User: One glutamate on a loop of this target, an alcohol dehydrogenase from a Nitrososphaerota archaeon (possibly just one domain), has arginine, isoleucine, serine and tyrosine from an antibody Fv gathered around it.

Target: MERRLRNKIFEGKNCLITGATGGLGKQIAIELAQAGCNLFLTGRDNKKLELLKKELKIKNQEIEIFYKSADLRKNEDVNDLIDMVHKKNSTIDILINCAGNFPVNPLSESRM

Starting Fv: VH: QVQLQESGPGLVAPSQSLSITCTVSGFSLTSYGVNWVRQPPGKGLEWLGMINRDGDAAYNSALKSRLSISKDNSKSQVFLKMNSLHTDDTARYYCARKISSGLGYWGQGTTVTVSS VL: DIVLTQSPASLSASVGETVTITCRASGNIDDELAWYQQKQGKSPQLLVYYADQLLDGVPSRFSGSGSGTQYSLKINSLQPDDFGSYYCQHNYDTPYTFGGGTKLEIK

Folding the sequences together gives this model.
């Protein structure tokens, strides 16, 4: 594996990953965790999100990992996701969209 | 290596202000926040507040009107200011940095005595 | 604000015994609970984060458990080096309050 950019560029960044339990989303989450990113994970399967969080914490104890299951086509669920980010006194630096139909506008307006 | 070190005045008179500096190394204040915790002699730990990487602060609800937390990213320093001191503010003051959902790195603390 | 009620306030036990310290939150903290050990004259040291995750280097005889509002720290096969004070803290929402502490004394 190539060096993770020596982790300086990504260290401490807040990353939202949609479709996080899918194959691509999970692999990206692992790489960003190892690079020192804090992770906000979303997908439809709450149990898979819980298991992913536990796996990622083993890979890096330094980072914070949050998750919320959501159907991103529903405004209520997107608003709940935004509320989770704000409740953690956080903003999103990096958005990784591994799920289709992600409504970007509400997240950008909340400074995600 | 991640390190935090507190520097404070030692002795302060009641009604005056307290200023403590936390100097950090081994990490950037643009990537991580810092928490302040105090411990009166023989008593438990009390969370005072924090400042996140973006410079947003949050405070202990009972002390909020007297507390101010700020930082200078370029100097790797975080500042705690507490106004209107009482003798009950006598404590060891710590700065600390989170690991995941806990405070994993602590300074050695600095003792502040509030007395006439 | 979420209040953490820690019990017992003090505890005496013999080497080799198993002890359990509890921490009850006044509201749901979604497993965002940490446990600390503090030895006399020293800074606190993180043992457990996120309720049940043991920090690297902490002996495996320590374990955390719980969910919702009820959490516990268990110390199996108590060693002389384990005496001191123990604190829980939540990281769910500011203010990030501590429990009142538990003083563990070895008989």
């Amino acid at each position: 594996m190539e060096r993770r950019l020596r982790n300086k560029i990504f260290e401490g960044k807040n990353c939202l990953i949609t479709g996080a339990t899918g194959g691509l989303g999970k692999q990206i989450a692992i790489e960003l965790a190892q690079a020192g990113c804090n992770l906000f994970l979303t997908g439809r399967d709450n149990k898979k999100l819980e298991l992913l969080k536990k796996e990622l914490k083993i890979k890096n104890q330094e980072i914070e990992i949050f998750y919320k299951s959501a159907d991103l086509r529903k405004n209520e669920d997107v608003n709940d996701l935004i509320d989770m980010v704000h409740k953690k006194n956080s903003t999103i630096d990096i958005l990784i969209n591994c799920a289709g139909n992600f409504p970007v506008n509400p997240l950008s307006e909340s400074r995600m | 290596q991640v390190q935090l070190q507190e520097s404070g005045p030692g002795l302060v008179a009641p009604s005056q202000s307290l200023s403590i500096t936390c100097t950090v190394s081994g990490f950037s204040l643009t990537s991580y926040g810092v928490n302040w915790v105090r411990q009166p002699p023989g008593k438990g730990l009390e969370w005072l507040g924090m400042i996140n990487r973006d410079g947003d602060a949050a405070y202990n609800s009972a002390l909020k009107s007297r507390l101010s937390i700020s930082k200078d990213n370029s100097k790797s320093q975080v500042f705690l200011k507490m106004n209107s001191l009482h003798t009950d503010d006598t404590a060891r003051y710590y700065c600390a940095r989170k690991i995941s959902s806990g405070l994993g790195y602590w300074g050695q603390g600095t003792t502040v005595t509030v007395s006439s | 604000d979420i209040v953490l009620t820690q019990s017992p306030a003090s505890l005496s036990a013999s080497v080799g015994e198993t002890v359990t310290i509890t921490c009850r939150a006044s509201g749901n903290i979604d497993d965002e609970l940490a446990w600390y050990q503090q030895k006399q004259g020293k800074s606190p040291q993180l043992l457990v984060y996120y309720a049940d995750q043991l920090l690297d280097g902490v002996p495996s005889r320590f374990s955390g458990s719980g969910s919702g509002t009820q959490y516990s720290l268990k110390i199996n096969s108590l060693q002389p080096d384990d005496f001191g004070s123990y604190y829980c803290q939540h990281n769910y929402d500011t203010p990030y309050t501590f429990g009142g502490g538990t003083k563990l004394e070895i008989k």

What surrounds that glutamate?

Expert: It is target E62, in an acidic stretch with Q61 and E64. Nearby are the target's helical lysines K53, K57, K87 and K88, and loop residues E11, G12, N89 and D93. All structures and binding outcomes here are computed from models, not measured. HC and LC mark the antibody's heavy and light chains, each numbered sequentially. Each candidate is compared with the incumbent, the best design so far.

User: Which way does HC R53->L / LC Y49->P shift affinity?

Expert: Sharply downward, by prediction. HC R53, in CDR-H2, forms a salt bridge with target D93 and hydrogen-bonds to the target's G12 backbone. Framework residue LC Y49 lies against target K57 and Q61. The candidate has no reliable pose. Leucine cannot pair with a carboxylate and proline lacks the aromatic ring, so either could be responsible.

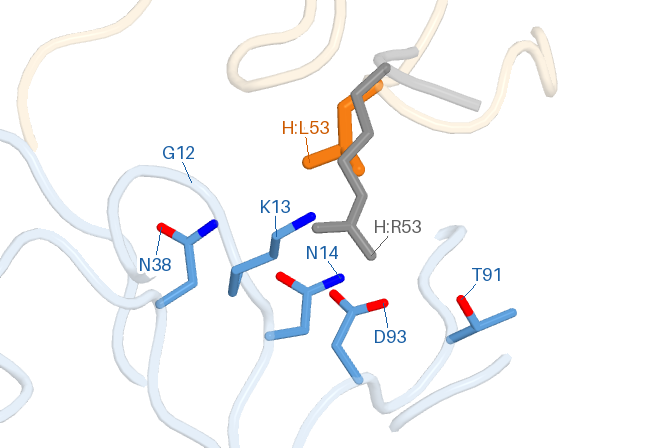
HC R53->L near target G12 and D93, with the old side chain gray, the new one orange and target residues blue. Only one of the repeated predictions is pictured each time, with dashes for its possible hydrogen bonds; the discussion ignores those that don't recur across predictions.

User: Does HC R53->M / LC Y50->H improve recognition?

Expert: No, predicted recognition is far worse, with no dependable placement. Methionine is long but lacks the charge to pair with target D93. Histidine shortens LC Y50, the CDR-L2 residue that rests on target K53 and K57 and hydrogen-bonds to the former. The two effects cannot be separated.

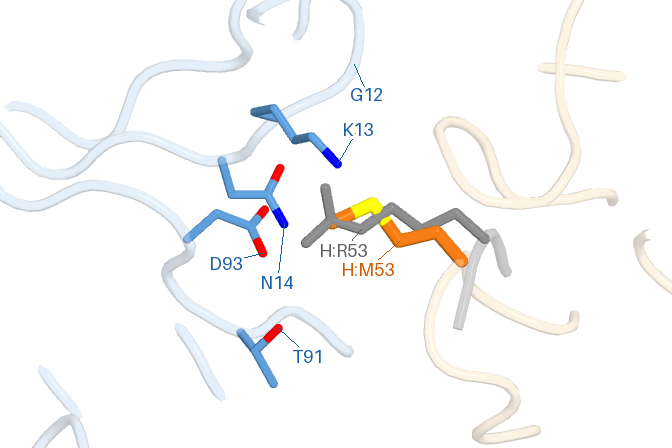
HC R53->M beside target G12, T91 and D93.

User: Does HC I99->G cost us anything?

Expert: Yes, a great deal of predicted binding. This CDR-H3 isoleucine packs against target Q61 and E62, and without it the model cannot settle on a complex. Glycine probably both uncovers that surface and loosens the loop.

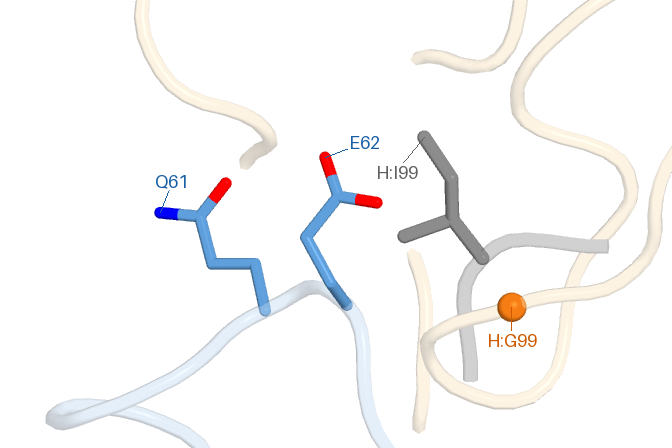
HC I99->G beside target Q61 and E62.

User: Would HC R53->I / LC D56->F be a gain or a loss?

Expert: A large predicted loss, and the pose is uncertain. LC D56, in CDR-L2, reaches target Q61 through its backbone, which phenylalanine could in principle also do. The recurring failure of hydrophobic residues at HC 53 suggests that target D93 needs a polar partner, though each comes with a second mutation.

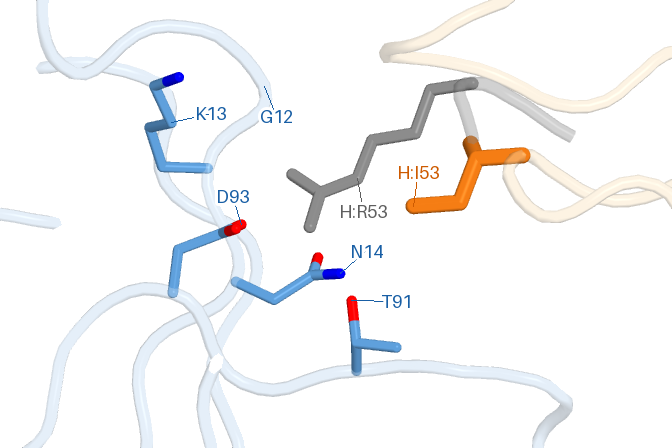
HC R53->I near target G12, N14 and D93.

User: Claim: the LC Q53->N variant and the incumbent bind about equally. True or false?

Expert: True, as modelled. Both amides only graze target K57 from CDR-L2, so shortening the side chain changes little. The starting design stays.

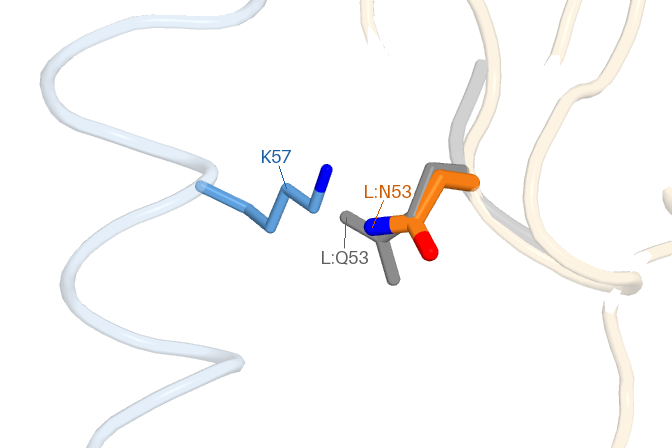
LC Q53->N next to target K57.

User: In which direction does LC L55->R / LC T94->S move affinity?

Expert: Downward; predicted affinity drops. Before and after, LC 55 in CDR-L2 hardly reaches target Q61, and LC 94 in CDR-L3 hardly reaches target N89. Elsewhere, LC Y96 gains a hydrogen bond to target N89 while HC S31 loses its bond to the target's E11 backbone. These contacts do not clearly explain the drop.

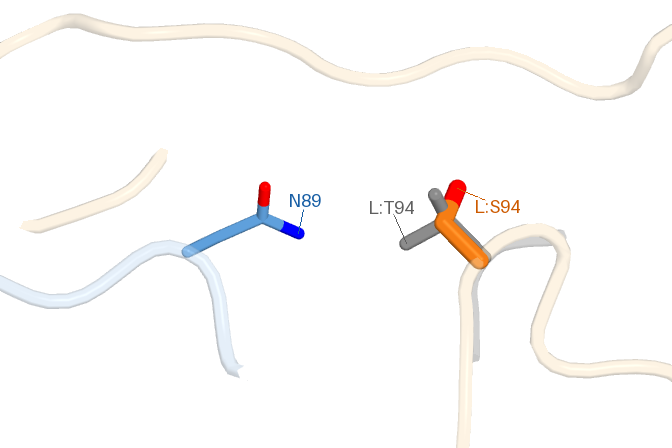
LC T94->S next to target N89.

User: Does HC R53->K / LC N91->S / LC D93->E confer better recognition?

Expert: Yes, predicted recognition improves, and this becomes the incumbent. Lysine keeps the salt bridge to target D93 and packs against target G12 instead of hydrogen-bonding to it. In CDR-L3, LC S91 gives up a faint touch on target K88, and LC E93 loses the salt bridge to target K87. LC E32 gains packing on target F66, while HC D54 comes close to the like-charged target D93. With such mixed changes, no single mutation earns the credit.

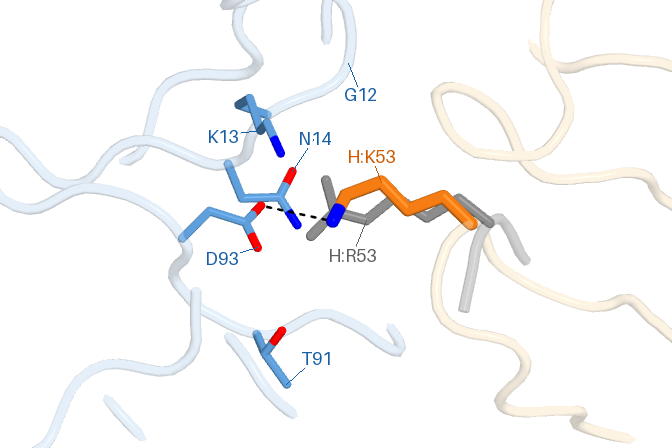
HC R53->K beside target G12 and D93.

User: Is there a cost to HC K53->R / LC Q53->N / LC E93->Y?

Expert: No, predicted binding holds, and the incumbent stays. Arginine keeps the bridge to target D93 and regains the bond to the target's G12 backbone. LC N53 packs on target K57, and LC Y93 on target K87 and K88, but LC Y92 loses a hydrogen bond to target K87. Either positive residue seems workable at HC 53.

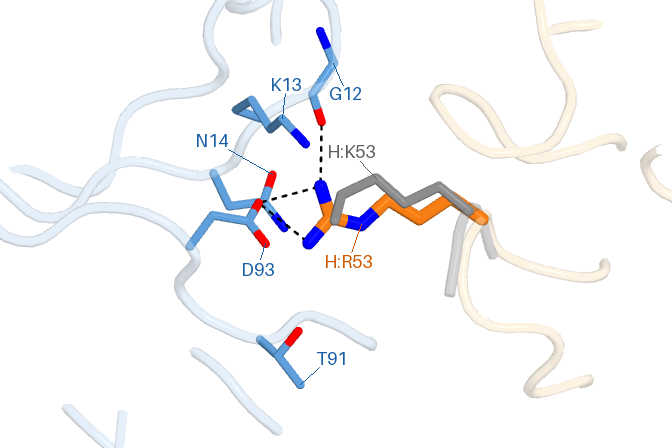
HC K53->R beside target G12 and D93.

User: Is HC N52->D a gain or a loss?

Expert: A large loss in predicted binding. This CDR-H2 asparagine hydrogen-bonds to the backbone of target N89, which aspartate scarcely contacts. Aspartate has a similar shape but no side-chain donor, and it adds negative charge to an already acidic loop. Either could explain the result.

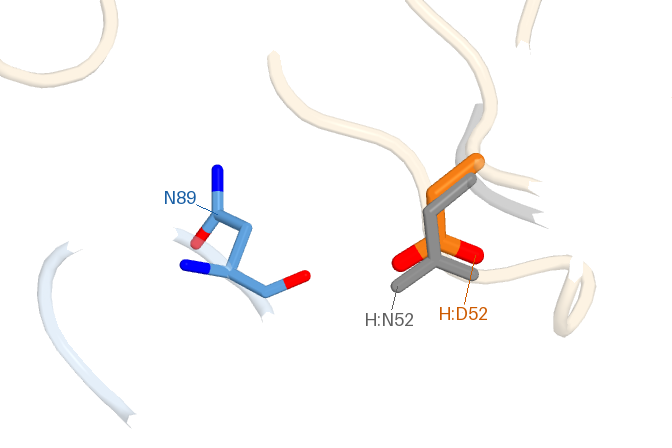
HC N52->D next to target N89.

User: True or false: HC Y105->S / LC L54->K / LC E93->Q binds about as well as the incumbent?

Expert: False; it is predicted to bind worse. HC Y105, in CDR-H3, hydrogen-bonds to target E62, and serine makes no lasting contact. LC K54 gains a backbone bond to target Q61, and LC Q93 stays marginal at target K87. Losing the tyrosine's reach is a plausible cause, though it is not isolated.

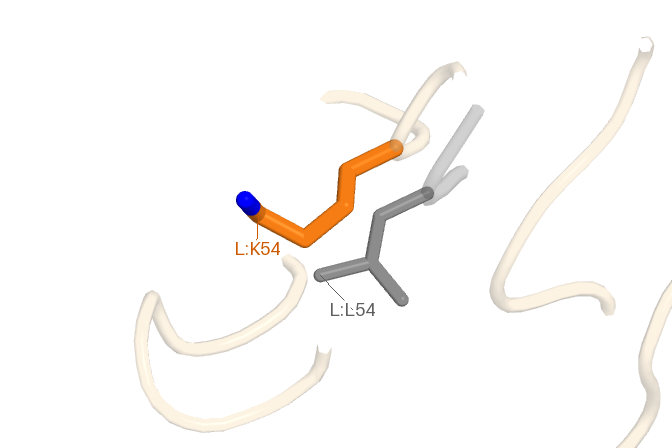
LC L54->K, with no target residue close enough to be drawn.

User: Predict how LC Q53->F shifts affinity.

Expert: In neither direction; it is likely unchanged. Where glutamine brushes target K57, the ring packs against target K54 and K57. Flexible, exposed lysines may offer little reward for being covered. The mutation is not kept.

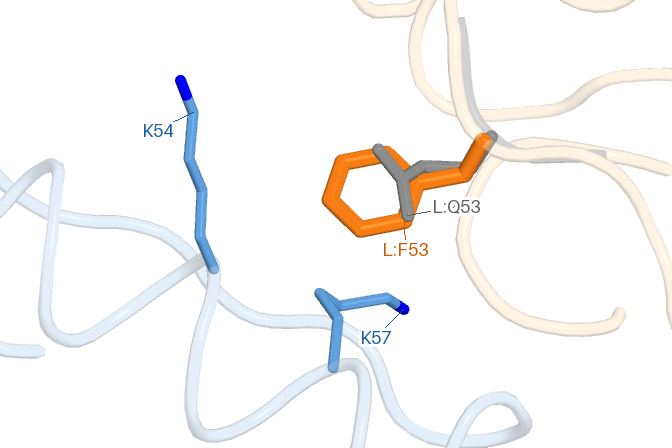
LC Q53->F beside target K54 and K57.

User: Does LC D56->N improve recognition?

Expert: No, predicted recognition is unaffected. In the incumbent, the aspartate only skims target Q61, whereas asparagine bonds to it through both backbone and side chain. Those bonds may simply replace ones to water. The incumbent stays.

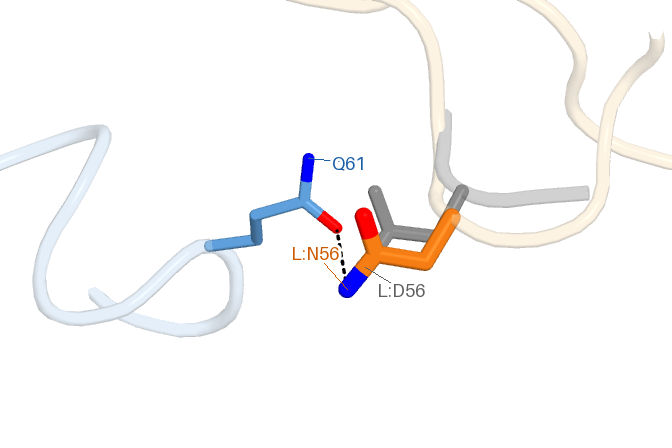
LC D56->N next to target Q61.

User: Does HC S100->G cost any binding?

Expert: No, it gains predicted binding and becomes the incumbent. The serine, in CDR-H3, pairs backbone to backbone with target E62 and also bonds to the target's I63 backbone. Glycine drops the latter bond but pairs with the backbones of both target Q61 and E62, probably because it lets the loop fit more closely. Meanwhile, LC T94 gains a backbone bond to target K87 as LC Y92 loses its bond to that residue.

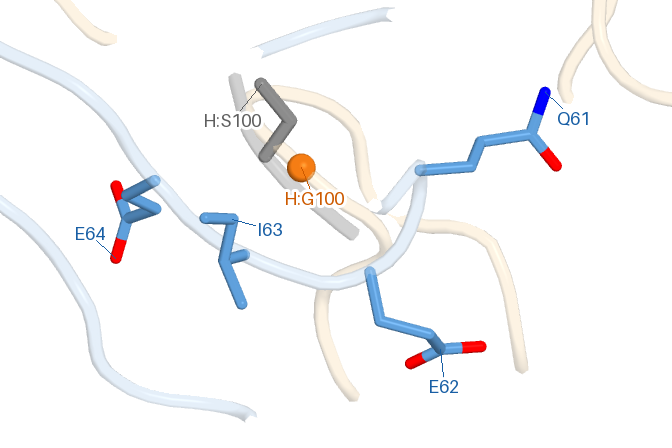
HC S100->G along target Q61, E62, I63 and E64.

User: Would HC K53->H / HC I99->K / LC Y50->I be a gain or a loss?

Expert: A predicted loss. Histidine trades the salt bridge with target D93 for a hydrogen bond. LC I50 still packs on target K57, but loses the tyrosine's contact with target K53 and its bonds to the target's I63 and I65 backbone. HC K99 keeps the packing on target Q61 and E62 and adds a salt bridge to the latter. That gain apparently cannot offset the losses, though the three effects are entangled.

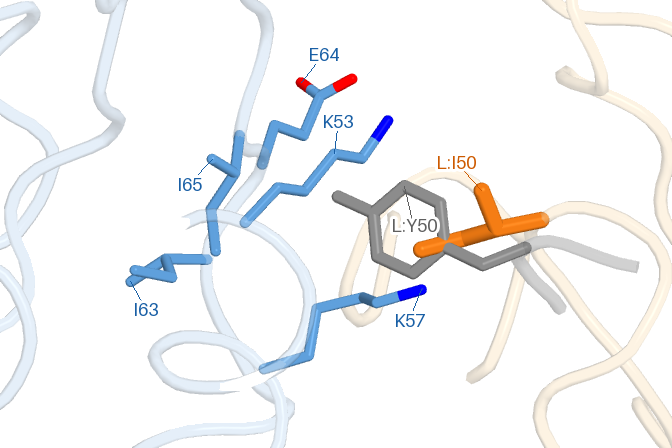
LC Y50->I near target K53, K57, I63 and I65.

User: Claim: HC D56->N / HC G100->S / LC Q53->F matches the incumbent. True or false?

Expert: False; modelled binding is weaker. HC 56, in CDR-H2, loses its backbone bond to target N89, and HC M50 loses its packing there. HC S100 bonds to target K57 but gives up the backbone pairing with target Q61. LC F53 packs on target K57 as glutamine does. Its earlier neutrality points toward the HC mutations.

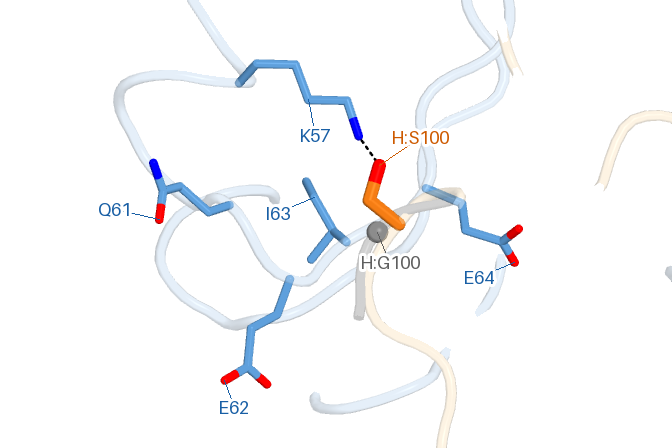
HC G100->S near target K57, Q61 and E62.

User: Which way does HC G100->S / LC D30->G move affinity?

Expert: Downward, in the prediction. Serine again loses the pairing with target Q61, this time bonding to the target's I63 backbone. LC D30, in CDR-L1, gives up only a faint contact with target K53. The result fits a preference for glycine at HC 100, although the LC mutation may contribute.

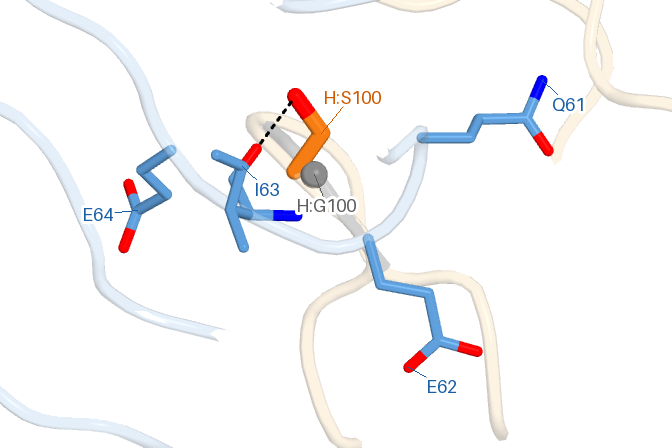
HC G100->S along target Q61, E62 and I63.

User: Does LC Q53->N / LC T94->V improve recognition?

Expert: Yes, predicted recognition improves, making this the incumbent. LC N53 adds a hydrogen bond to its packing on target K57. LC V94 keeps the backbone bond to target K87 and now packs against target N89, with a methyl in place of threonine's hydroxyl. The asparagine alone is neutral in the starting design, which hints at valine, but valine is never tested alone.

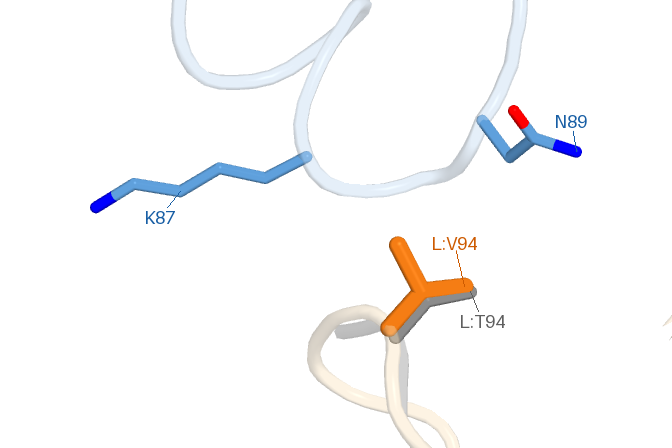
LC T94->V beside target K87 and N89.

User: Which design is best overall?

Expert: That one, predicted to bind far better than the start. It carries HC R53->K / HC S100->G / LC Q53->N / LC N91->S / LC D93->E / LC T94->V, and its modelled interface is confident.

Final Fv: VH: QVQLQESGPGLVAPSQSLSITCTVSGFSLTSYGVNWVRQPPGKGLEWLGMINKDGDAAYNSALKSRLSISKDNSKSQVFLKMNSLHTDDTARYYCARKIGSGLGYWGQGTTVTVSS VL: DIVLTQSPASLSASVGETVTITCRASGNIDDELAWYQQKQGKSPQLLVYYADNLLDGVPSRFSGSGSGTQYSLKINSLQPDDFGSYYCQHSYEVPYTFGGGTKLEIK

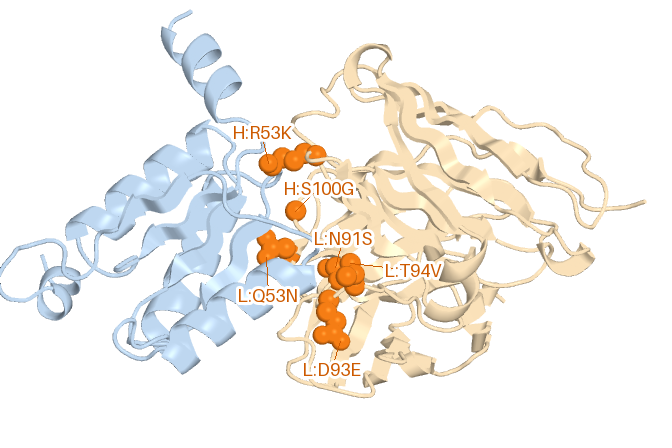
The whole final complex, with the target pale blue, the binder pale orange and side chains that differ from the start as orange spheres.

User: What does this target want from a binder?

Expert: The predictions favor a close CDR-H3 fit along the target's acidic stretch. That means glycine at HC 100 for backbone pairing, a substantial side chain such as isoleucine at HC 99, and probably tyrosine at HC 105. HC R97 and HC K98 form salt bridges with target E62 and E64, and HC S31 and HC Y32 hold target E11, though none of these four is varied.

In CDR-H2, the predictions favor asparagine at HC 52 for the target's N89 backbone, and lysine or arginine at HC 53 for target D93. On evidence from combined mutations, they also favor tyrosines at LC 49 and LC 50 along the target's lysine-bearing helix, and valine at LC 94 beside target N89.

They argue against aspartate at HC 52, glycine at HC 99, serine at HC 100 and, less directly, hydrophobic residues at HC 53. Extra contacts from LC 53 or LC 56 alone bring no predicted gain.